# Side-chain mutations in a nanobody against a GCN5-related N-acetyltransferase

The target is a GCN5-related N-acetyltransferase from Frankiaceae.

Target sequence: MVVDVGLVFHVRRITPGDAERLRDVRLAALADAPGSFWQTLAAESARPDADWRARASRNSAGDAHATFLLEQDDTTVGGSVPASDSTPTGDSASTGMVDVYRPSRAPEFRELAAMWVAPAARGTGAADALLDAAVNWARAVGAIGVRLWVVPTNTAAVRLYARHGFERAGDPELDADDGAGKSYMPMLLALDEKAAALPTFVTRALAPWTDEST

Starting nanobody, numbered sequentially rather than by an antibody scheme: QVQLVESGGGLVQAGGSLRLSCAASGRTSSIYAMGWFRRAPGKEREFVATIILWFRLRFYTDSVKGRFTISRDHAKNTVSLQMNSLRPEDTAVYYCAARVPVDDGPPSDFEDYWGQGTRVTVSA

Computed backbone of the complex, before any changes:
Amino acid sequence: MVVDVGLVFHVRRITPGDAERLRDVRLAALADAPGSFWQTLAAESARPDADWRARASRNSAGDAHATFLLEQDDTTVGGSVPASDSTPTGDSASTGMVDVYRPSRAPEFRELAAMWVAPAARGTGAADALLDAAVNWARAVGAIGVRLWVVPTNTAAVRLYARHGFERAGDPELDADDGAGKSYMPMLLALDEKAAALPTFVTRALAPWTDEST
Amino acid sequence: QVQLVESGGGLVQAGGSLRLSCAASGRTSSIYAMGWFRRAPGKEREFVATIILWFRLRFYTDSVKGRFTISRDHAKNTVSLQMNSLRPEDTAVYYCAARVPVDDGPPSDFEDYWGQGTRVTVSA
């Protein structure tokens, strides 16, 4: 027997009070998909609570750093399905996240990081909603483009970004070093057509370096 | 703190090759990227090549693509620049640089460290 339960989700910007929620969703992402992130579960698990409070507060306001949380209502339309009494408390746990931040060397851009949606929410449009919130925020704060780094074998993420207008950027060579480390592909979304037409647009978006005040 | 020492510069005829090396020491466990810049006489310093160690990607300025290769040496705290098919316009002082994240958040803020430079002269 199958209960036809519609998933309802909501995307919101983090608040200073969300430190524990941020910790939980970030550690869940690293446990689920360790190959998708440059940080490790071990390192993030070891961070003191004060670090999570500082991160939540920093990302809750302003135009330099933001975090968006994906939340799933426990109640279906009509309220007929009782709340689960399982370990997750069955209520307001975040089931996805994305960070958006201003790179210090390319401040006219924003960079997406930590994009993750829990397995149960995949294929529902939740990842699209989360990405929309991040891109809309980047546009609202005046960024001329959004950049990200994605592991190329994560085909679901690559397809998600592509259908939102992100394109492979630059022409980097993969480092075929003998290590089994992570390889990433840069993708770029232009938000300002005038800026995007300049020949330096991609180079500025992806340049890892600017000489400091020479 | 990170210290960088370049080696391998010298005089070479056009069409020749040189291999530059940059050894990093100090607090190297967090190095995000290493790269090469150059300064020709009378010109501003310009980007040449970078290897983003965390992402295992390499980027080059257009004028050196296909001729220069940046790579990580066996010691993993050492980065090299293999320069082939050298031209007189490649004559410059070449600087190694390292980029280290300032904090433990997203890699949006960096401290950059620079070597003293090694001279490359390409004669006609």

All structures and changes in binding described here are computed predictions, not measurements.

1. The first design mutates aspartate 104 to glutamate in the binder's CDR3 loop. The starting nanobody cannot be placed reliably on the target, so Asp104 has no assignable partners. Once glutamate is in place, the binder is predicted to bind about as before. Its placement remains uncertain, leaving no contacts to interpret, and the starting sequence stays as the parent.

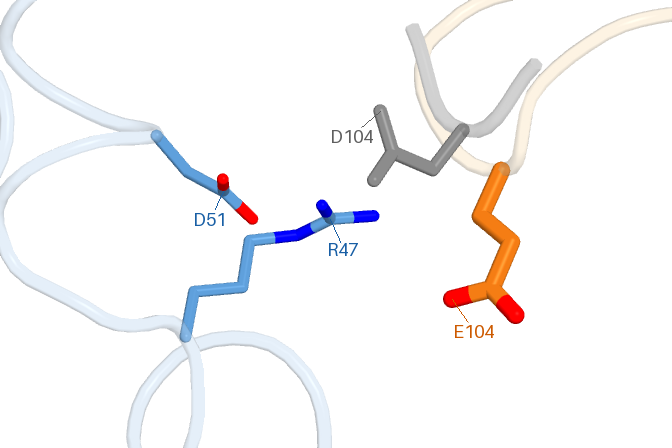
Aspartate 104 to glutamate, with the old side chain gray, the new one orange, and target Arg47 and Asp51 blue. Here and below, any dashes link polar atoms that lie close in one sampled model; the text counts only contacts that most of the models share.

2. This design mutates alanine 97 to tyrosine at the base of CDR3, where the parent's contacts are equally uncertain. When you put tyrosine here, predicted affinity rises. The complex can now be modelled with confidence, yet Tyr97 makes no consistent contact with the target. The benefit may be indirect, with the larger side chain supporting the loop. This design becomes the parent.

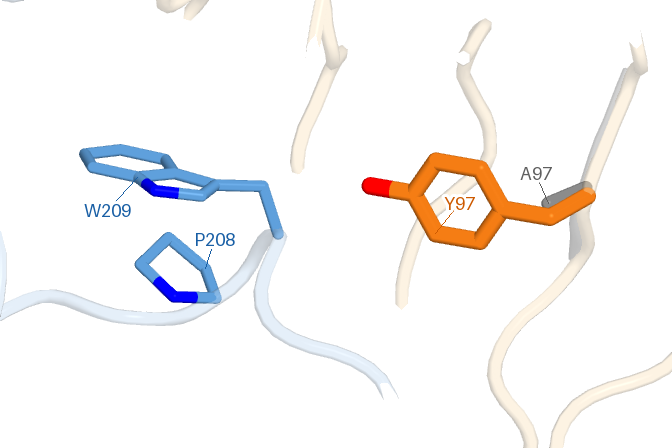
Alanine 97 to tyrosine, with target Pro208 and Trp209.

3. The next mutation is arginine 99 to leucine in CDR3. Arg99 hydrogen-bonds to the backbone of target Pro208 and lies against target Arg105, another positive charge. In silico, affinity declines relative to the parent. The variant has no reliable placement, which suggests that the arginine helps to position this parent despite the repulsion. Arg99 stays.

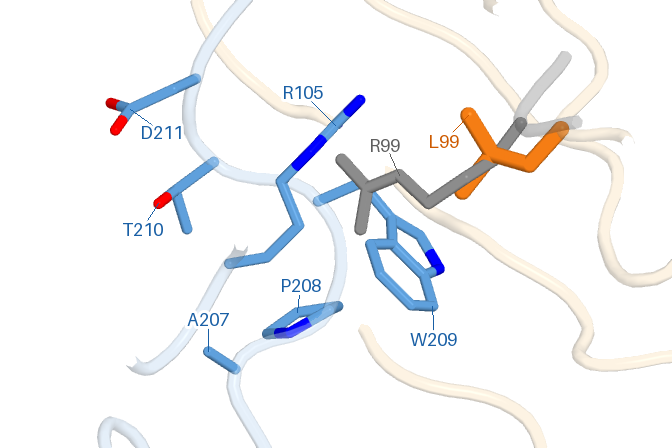
Arginine 99 to leucine, with target Arg105 and Ala207 through Asp211.

4. This design mutates threonine 50 to arginine in CDR2. Thr50 has no persistent partner on the target. With arginine, the binder is predicted to grip far worse. No dependable structure shows why, though a long, charged side chain may not fit the space a small threonine occupies. The mutation is dropped.

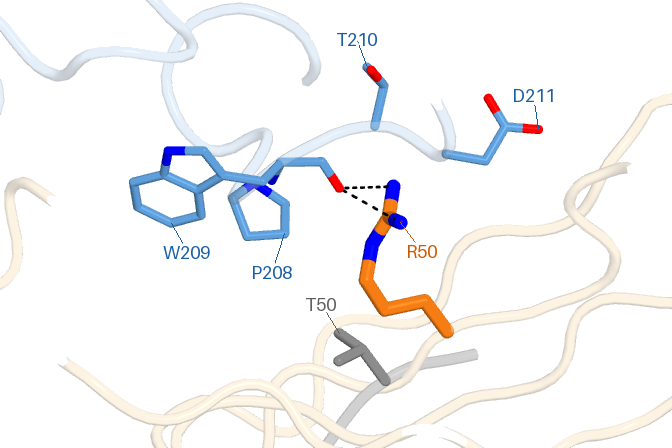
Threonine 50 to arginine, with target Pro208 through Asp211.

5. In CDR3, the mutation is glycine 105 to aspartate. Gly105 only grazes target Arg58. Once aspartate is in place, the binder is predicted to bind more tightly. Asp105 forms salt bridges with target Arg26 and Arg55 and hydrogen-bonds to target Gln39, while its backbone bonds to target Arg58. This arginine-rich patch probably rewards an acid enough to outweigh repulsion from nearby target Glu44. Elsewhere, the binder's own Arg58 trades salt bridges with target Asp175 and Asp177 for a hydrogen bond to the backbone of target Leu174. Asp105 is carried forward.

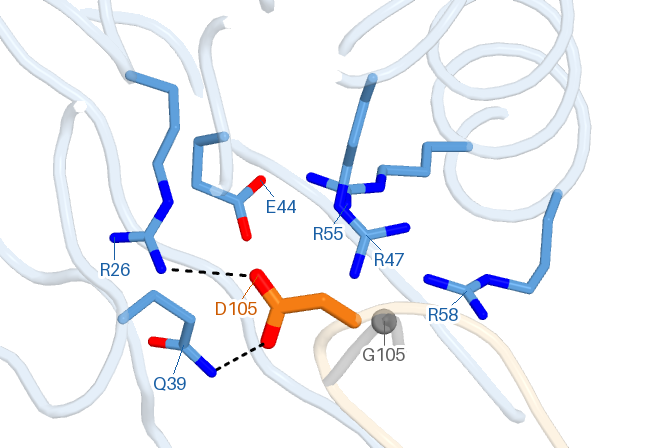
Glycine 105 to aspartate, with target Arg26, Gln39, Glu44, Arg47, Arg55 and Arg58.

6. This design mutates aspartate 109 to tyrosine in CDR3. Asp109 rests against target Ser104 and hydrogen-bonds to it. When you put tyrosine here, predicted affinity falls. Tyr109 still touches the serine but loses the hydrogen bond, so the polar interaction appears to be worth more than added bulk. The parent keeps Asp109.

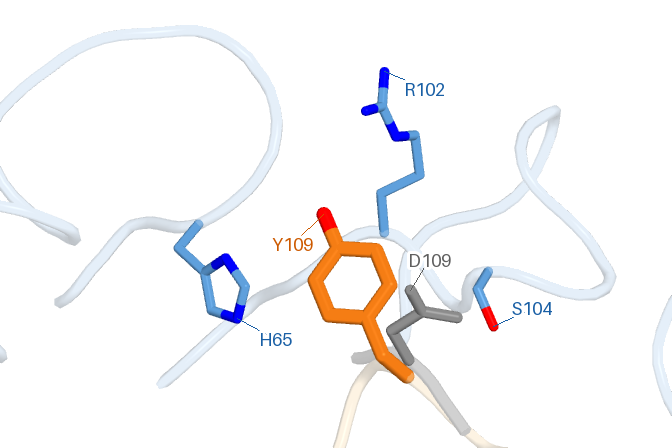
Aspartate 109 to tyrosine, with target His65, Arg102 and Ser104.

7. Next comes arginine 99 to valine. Arg99 still bonds to the backbone of target Pro208 and sits near target Arg105. In silico, affinity is on par with the parent. Val99 only brushes target Arg105 and Leu206, while binder Phe37, Ile52 and Asp112 gain contacts along target residues 206 to 208. These gains and the relief of repulsion may just offset the lost hydrogen bond. The parent is unchanged.

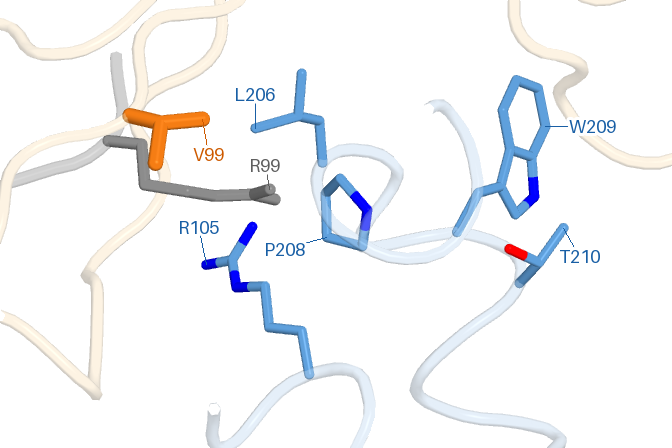
Arginine 99 to valine, with target Arg105, Leu206 and Pro208 through Thr210.

8. This design mutates arginine 99 to leucine in the parent carrying Asp105, replacing the same contacts with target Pro208 and Arg105. With leucine, the binder is predicted to grip better. Leu99 packs against target Leu206 and Pro208, and binder Phe37, Ile52 and Tyr97 settle onto the same stretch. Leucine seems to reach a nonpolar surface that the shorter valine hardly meets. The same mutation lowers predicted affinity in design 3, so Asp105 plausibly anchors the loop well enough to make the arginine dispensable. Leu99 is carried forward.

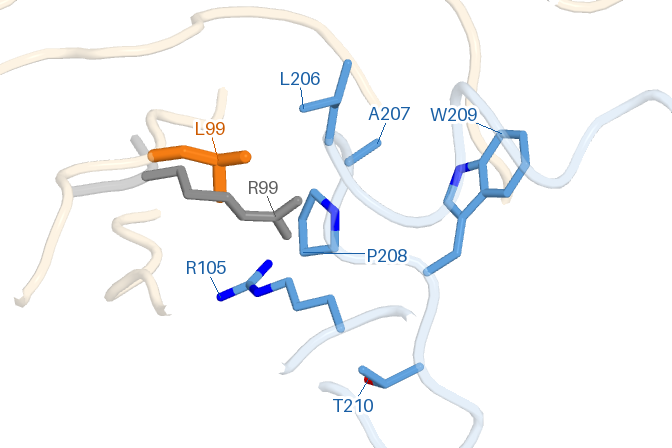
Arginine 99 to leucine, with target Arg105 and Leu206 through Thr210.

9. The mutation here is proline 106 to aspartate in CDR3. Pro106 lies against target Tyr101. Once aspartate is in place, the binder is predicted to bind more loosely. Asp106 keeps that contact and adds a salt bridge to target Arg58 and a hydrogen bond to target His65, although binder Arg56 stops packing against target Asp178. The new bonds may not repay the cost of stripping water from a charged group. Pro106 stays.

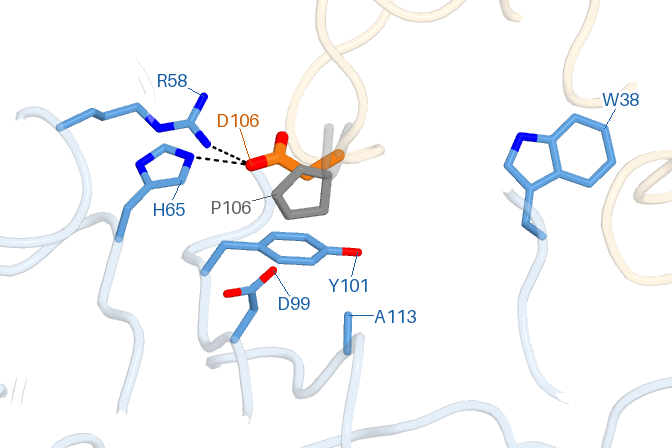
Proline 106 to aspartate, with target Trp38, Arg58, His65, Asp99 and Tyr101.

10. This design mutates aspartate 104 to tyrosine. In the current parent, Asp104 forms a salt bridge with target Arg47. When you put tyrosine here, predicted affinity falls. Tyr104 scarcely reaches the arginine, and binder Phe37 and Ile52 lose their packing on target residues 206 to 208. Either loss could contribute, and this design cannot separate them. The mutation is dropped.

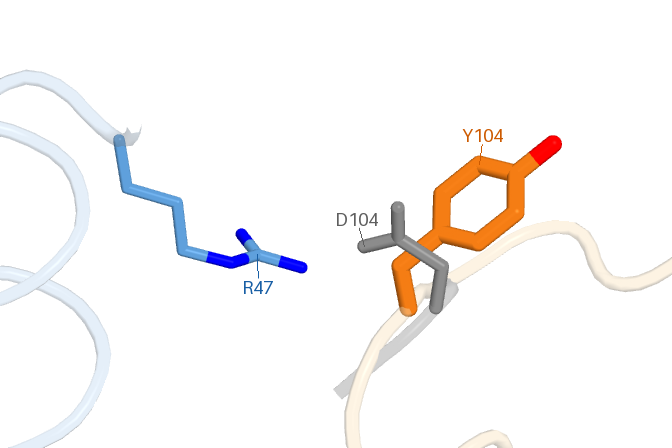
Aspartate 104 to tyrosine, with target Arg47.

11. In CDR2, the mutation is arginine 56 to leucine. Arg56 forms a salt bridge with target Asp178, lies along target Gly181 through Ser183, and hydrogen-bonds to the Gly181 backbone. Its own backbone bonds to target Asp175 and Ser183. In silico, affinity declines relative to the parent. Leu56 keeps much of the packing and the backbone bond to Asp175, but loses the other polar links, which probably explains the decline. Arg56 stays.

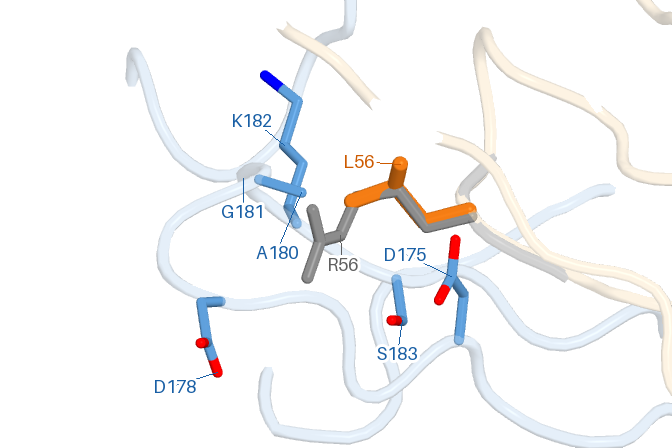
Arginine 56 to leucine, with target Asp175, Asp178 and Ala180 through Ser183.

12. This design mutates leucine 57 to valine in CDR2. Leu57 touches target Trp149, Pro172 and Tyr184. With valine, the binder is predicted to grip better. Val57 keeps Trp149 and Pro172 but gives up Tyr184. Binder Phe59 gains contact with target Pro186, while binder Phe37 and Tyr97 leave target Pro208. The smaller, beta-branched side chain may steady the strand and let its neighbours sit closer, though the contacts alone do not establish this. Val57 is carried forward.

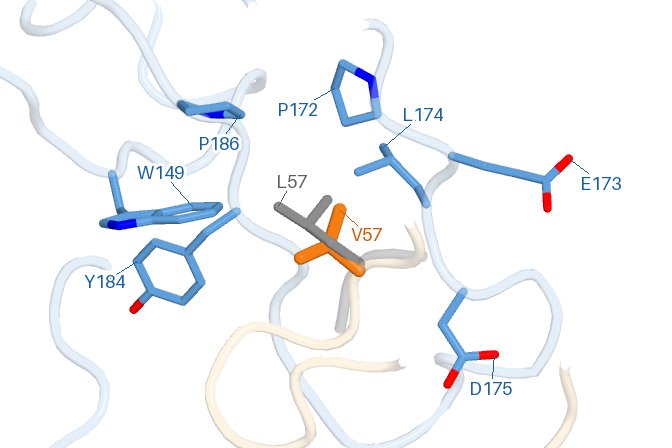
Leucine 57 to valine, with target Trp149, Pro172, Tyr184 and Pro186.

13. Next is aspartate 104 to tryptophan, replacing the salt-bridge partner of target Arg47. Once tryptophan is in place, the binder is predicted to bind about as before. Trp104 only skims target Gln39, and contacts elsewhere survive. The salt bridge therefore looks dispensable, and the decline with tyrosine may owe more to disturbed packing, although the parents differ. Asp104 stays.

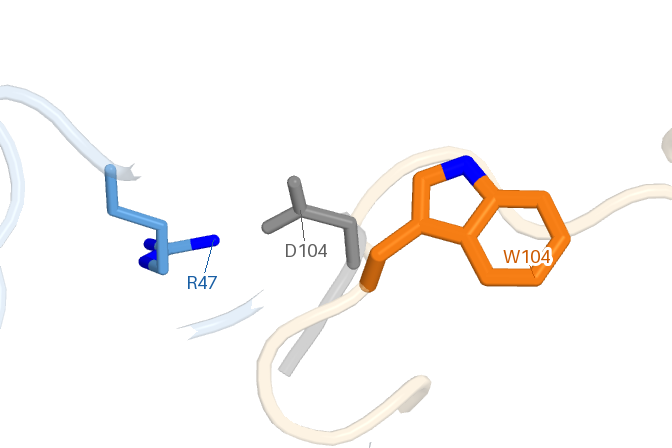
Aspartate 104 to tryptophan, with target Arg47.

14. This design mutates arginine 56 to glycine. The Arg56 side chain pairs with target Asp178 and lies against target Asp175 and Gly181 through Ser183. When you put glycine here, predicted affinity falls steeply. The backbone bonds to target Asp175 and Ser183 remain, but the side-chain contacts vanish, and binder Tyr60 loses its hydrogen bond to target Glu173. Binder Arg72 picks up Asp178 without rescuing the design. Since leucine costs less, both packing and polar bonds probably matter here, and glycine may also loosen the loop. The parent is unchanged.

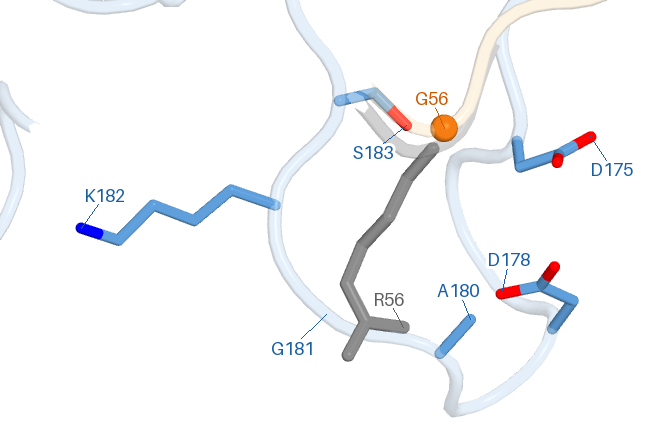
Arginine 56 to glycine, with target Asp175, Asp178 and Ala180 through Ser183.

15. The mutation here is proline 106 to valine, where the proline ring rests on target Tyr101. In silico, affinity is on par with the parent. Val106 preserves that packing. The backbone of binder Pro107 loses a hydrogen bond to Tyr101, while that of binder Asp104 gains one to target Arg47. Taken with design 9, this suggests that a compact nonpolar side chain matters more than proline's rigidity. Pro106 stays.

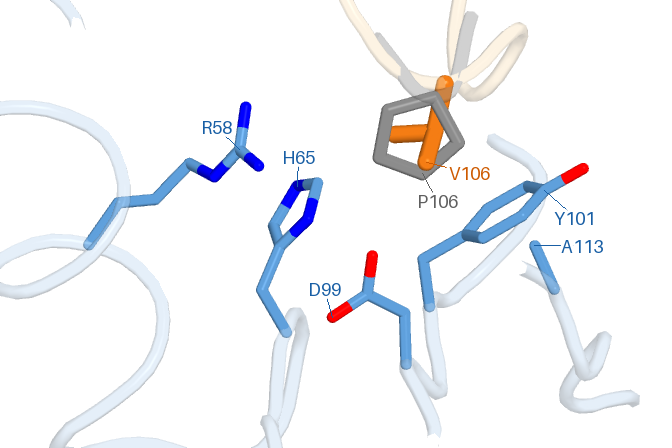
Proline 106 to valine, with target Arg58, His65, Asp99, Tyr101 and Ala113.

16. This design mutates glutamate 111 to phenylalanine in CDR3. Glu111 makes only glancing contact with target Arg105. With phenylalanine, the binder is predicted to grip about the same. Phe111 is just as marginal, so despite some shifted contacts elsewhere, this position seems to contribute little. The mutation is not kept.

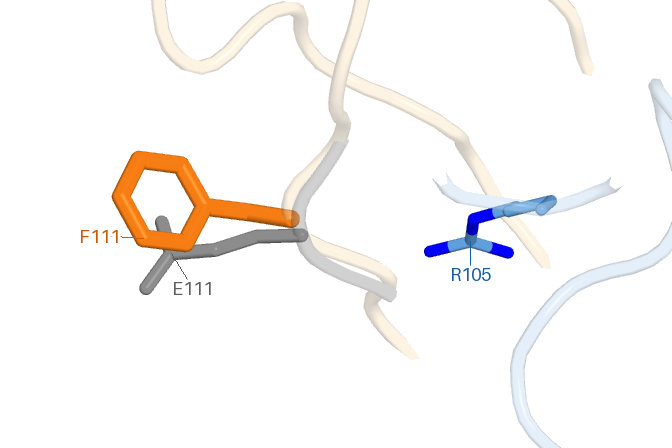
Glutamate 111 to phenylalanine, with target Arg105.

The best overall is design 12, which combines Val57, Tyr97, Leu99 and Asp105 and is predicted to bind far better than the starting nanobody.

Final sequence: QVQLVESGGGLVQAGGSLRLSCAASGRTSSIYAMGWFRRAPGKEREFVATIILWFRVRFYTDSVKGRFTISRDHAKNTVSLQMNSLRPEDTAVYYCYALVPVDDDPPSDFEDYWGQGTRVTVSA

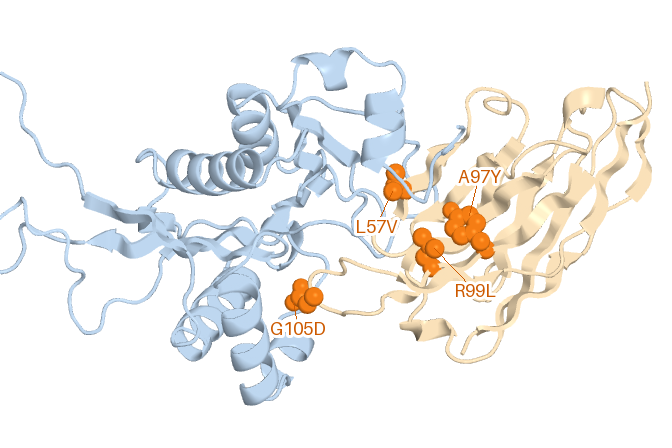
The whole final complex, with the target pale blue, the binder pale orange, and side chains that differ from the start as orange spheres.

The predictions favor a binder that holds this target mainly through CDR2 and CDR3. In CDR2, they favor nonpolar side chains around target Trp149 and Trp209, supplied by Ile52, Phe55, Phe59 and a compact Val57, though of these only position 57 is varied. Beside them, arginine suits position 56, where it offers both packing and a charge to meet target Asp178.

In CDR3, the predictions favor an acid at 105 facing target Arg55, proline or valine at 106 against target Tyr101, and a hydrogen-bonding aspartate at 109 for target Ser104. Tyrosine helps at 97, as does leucine at 99 once Asp105 is present, although neither is a steady contact in the final model. Position 111 accepts phenylalanine, and position 104 accepts tryptophan but fares worse with tyrosine. The changes to avoid most are arginine at 50 and glycine at 56, followed by leucine at 56, tyrosine at 109, and aspartate at 106 despite the salt bridge it adds.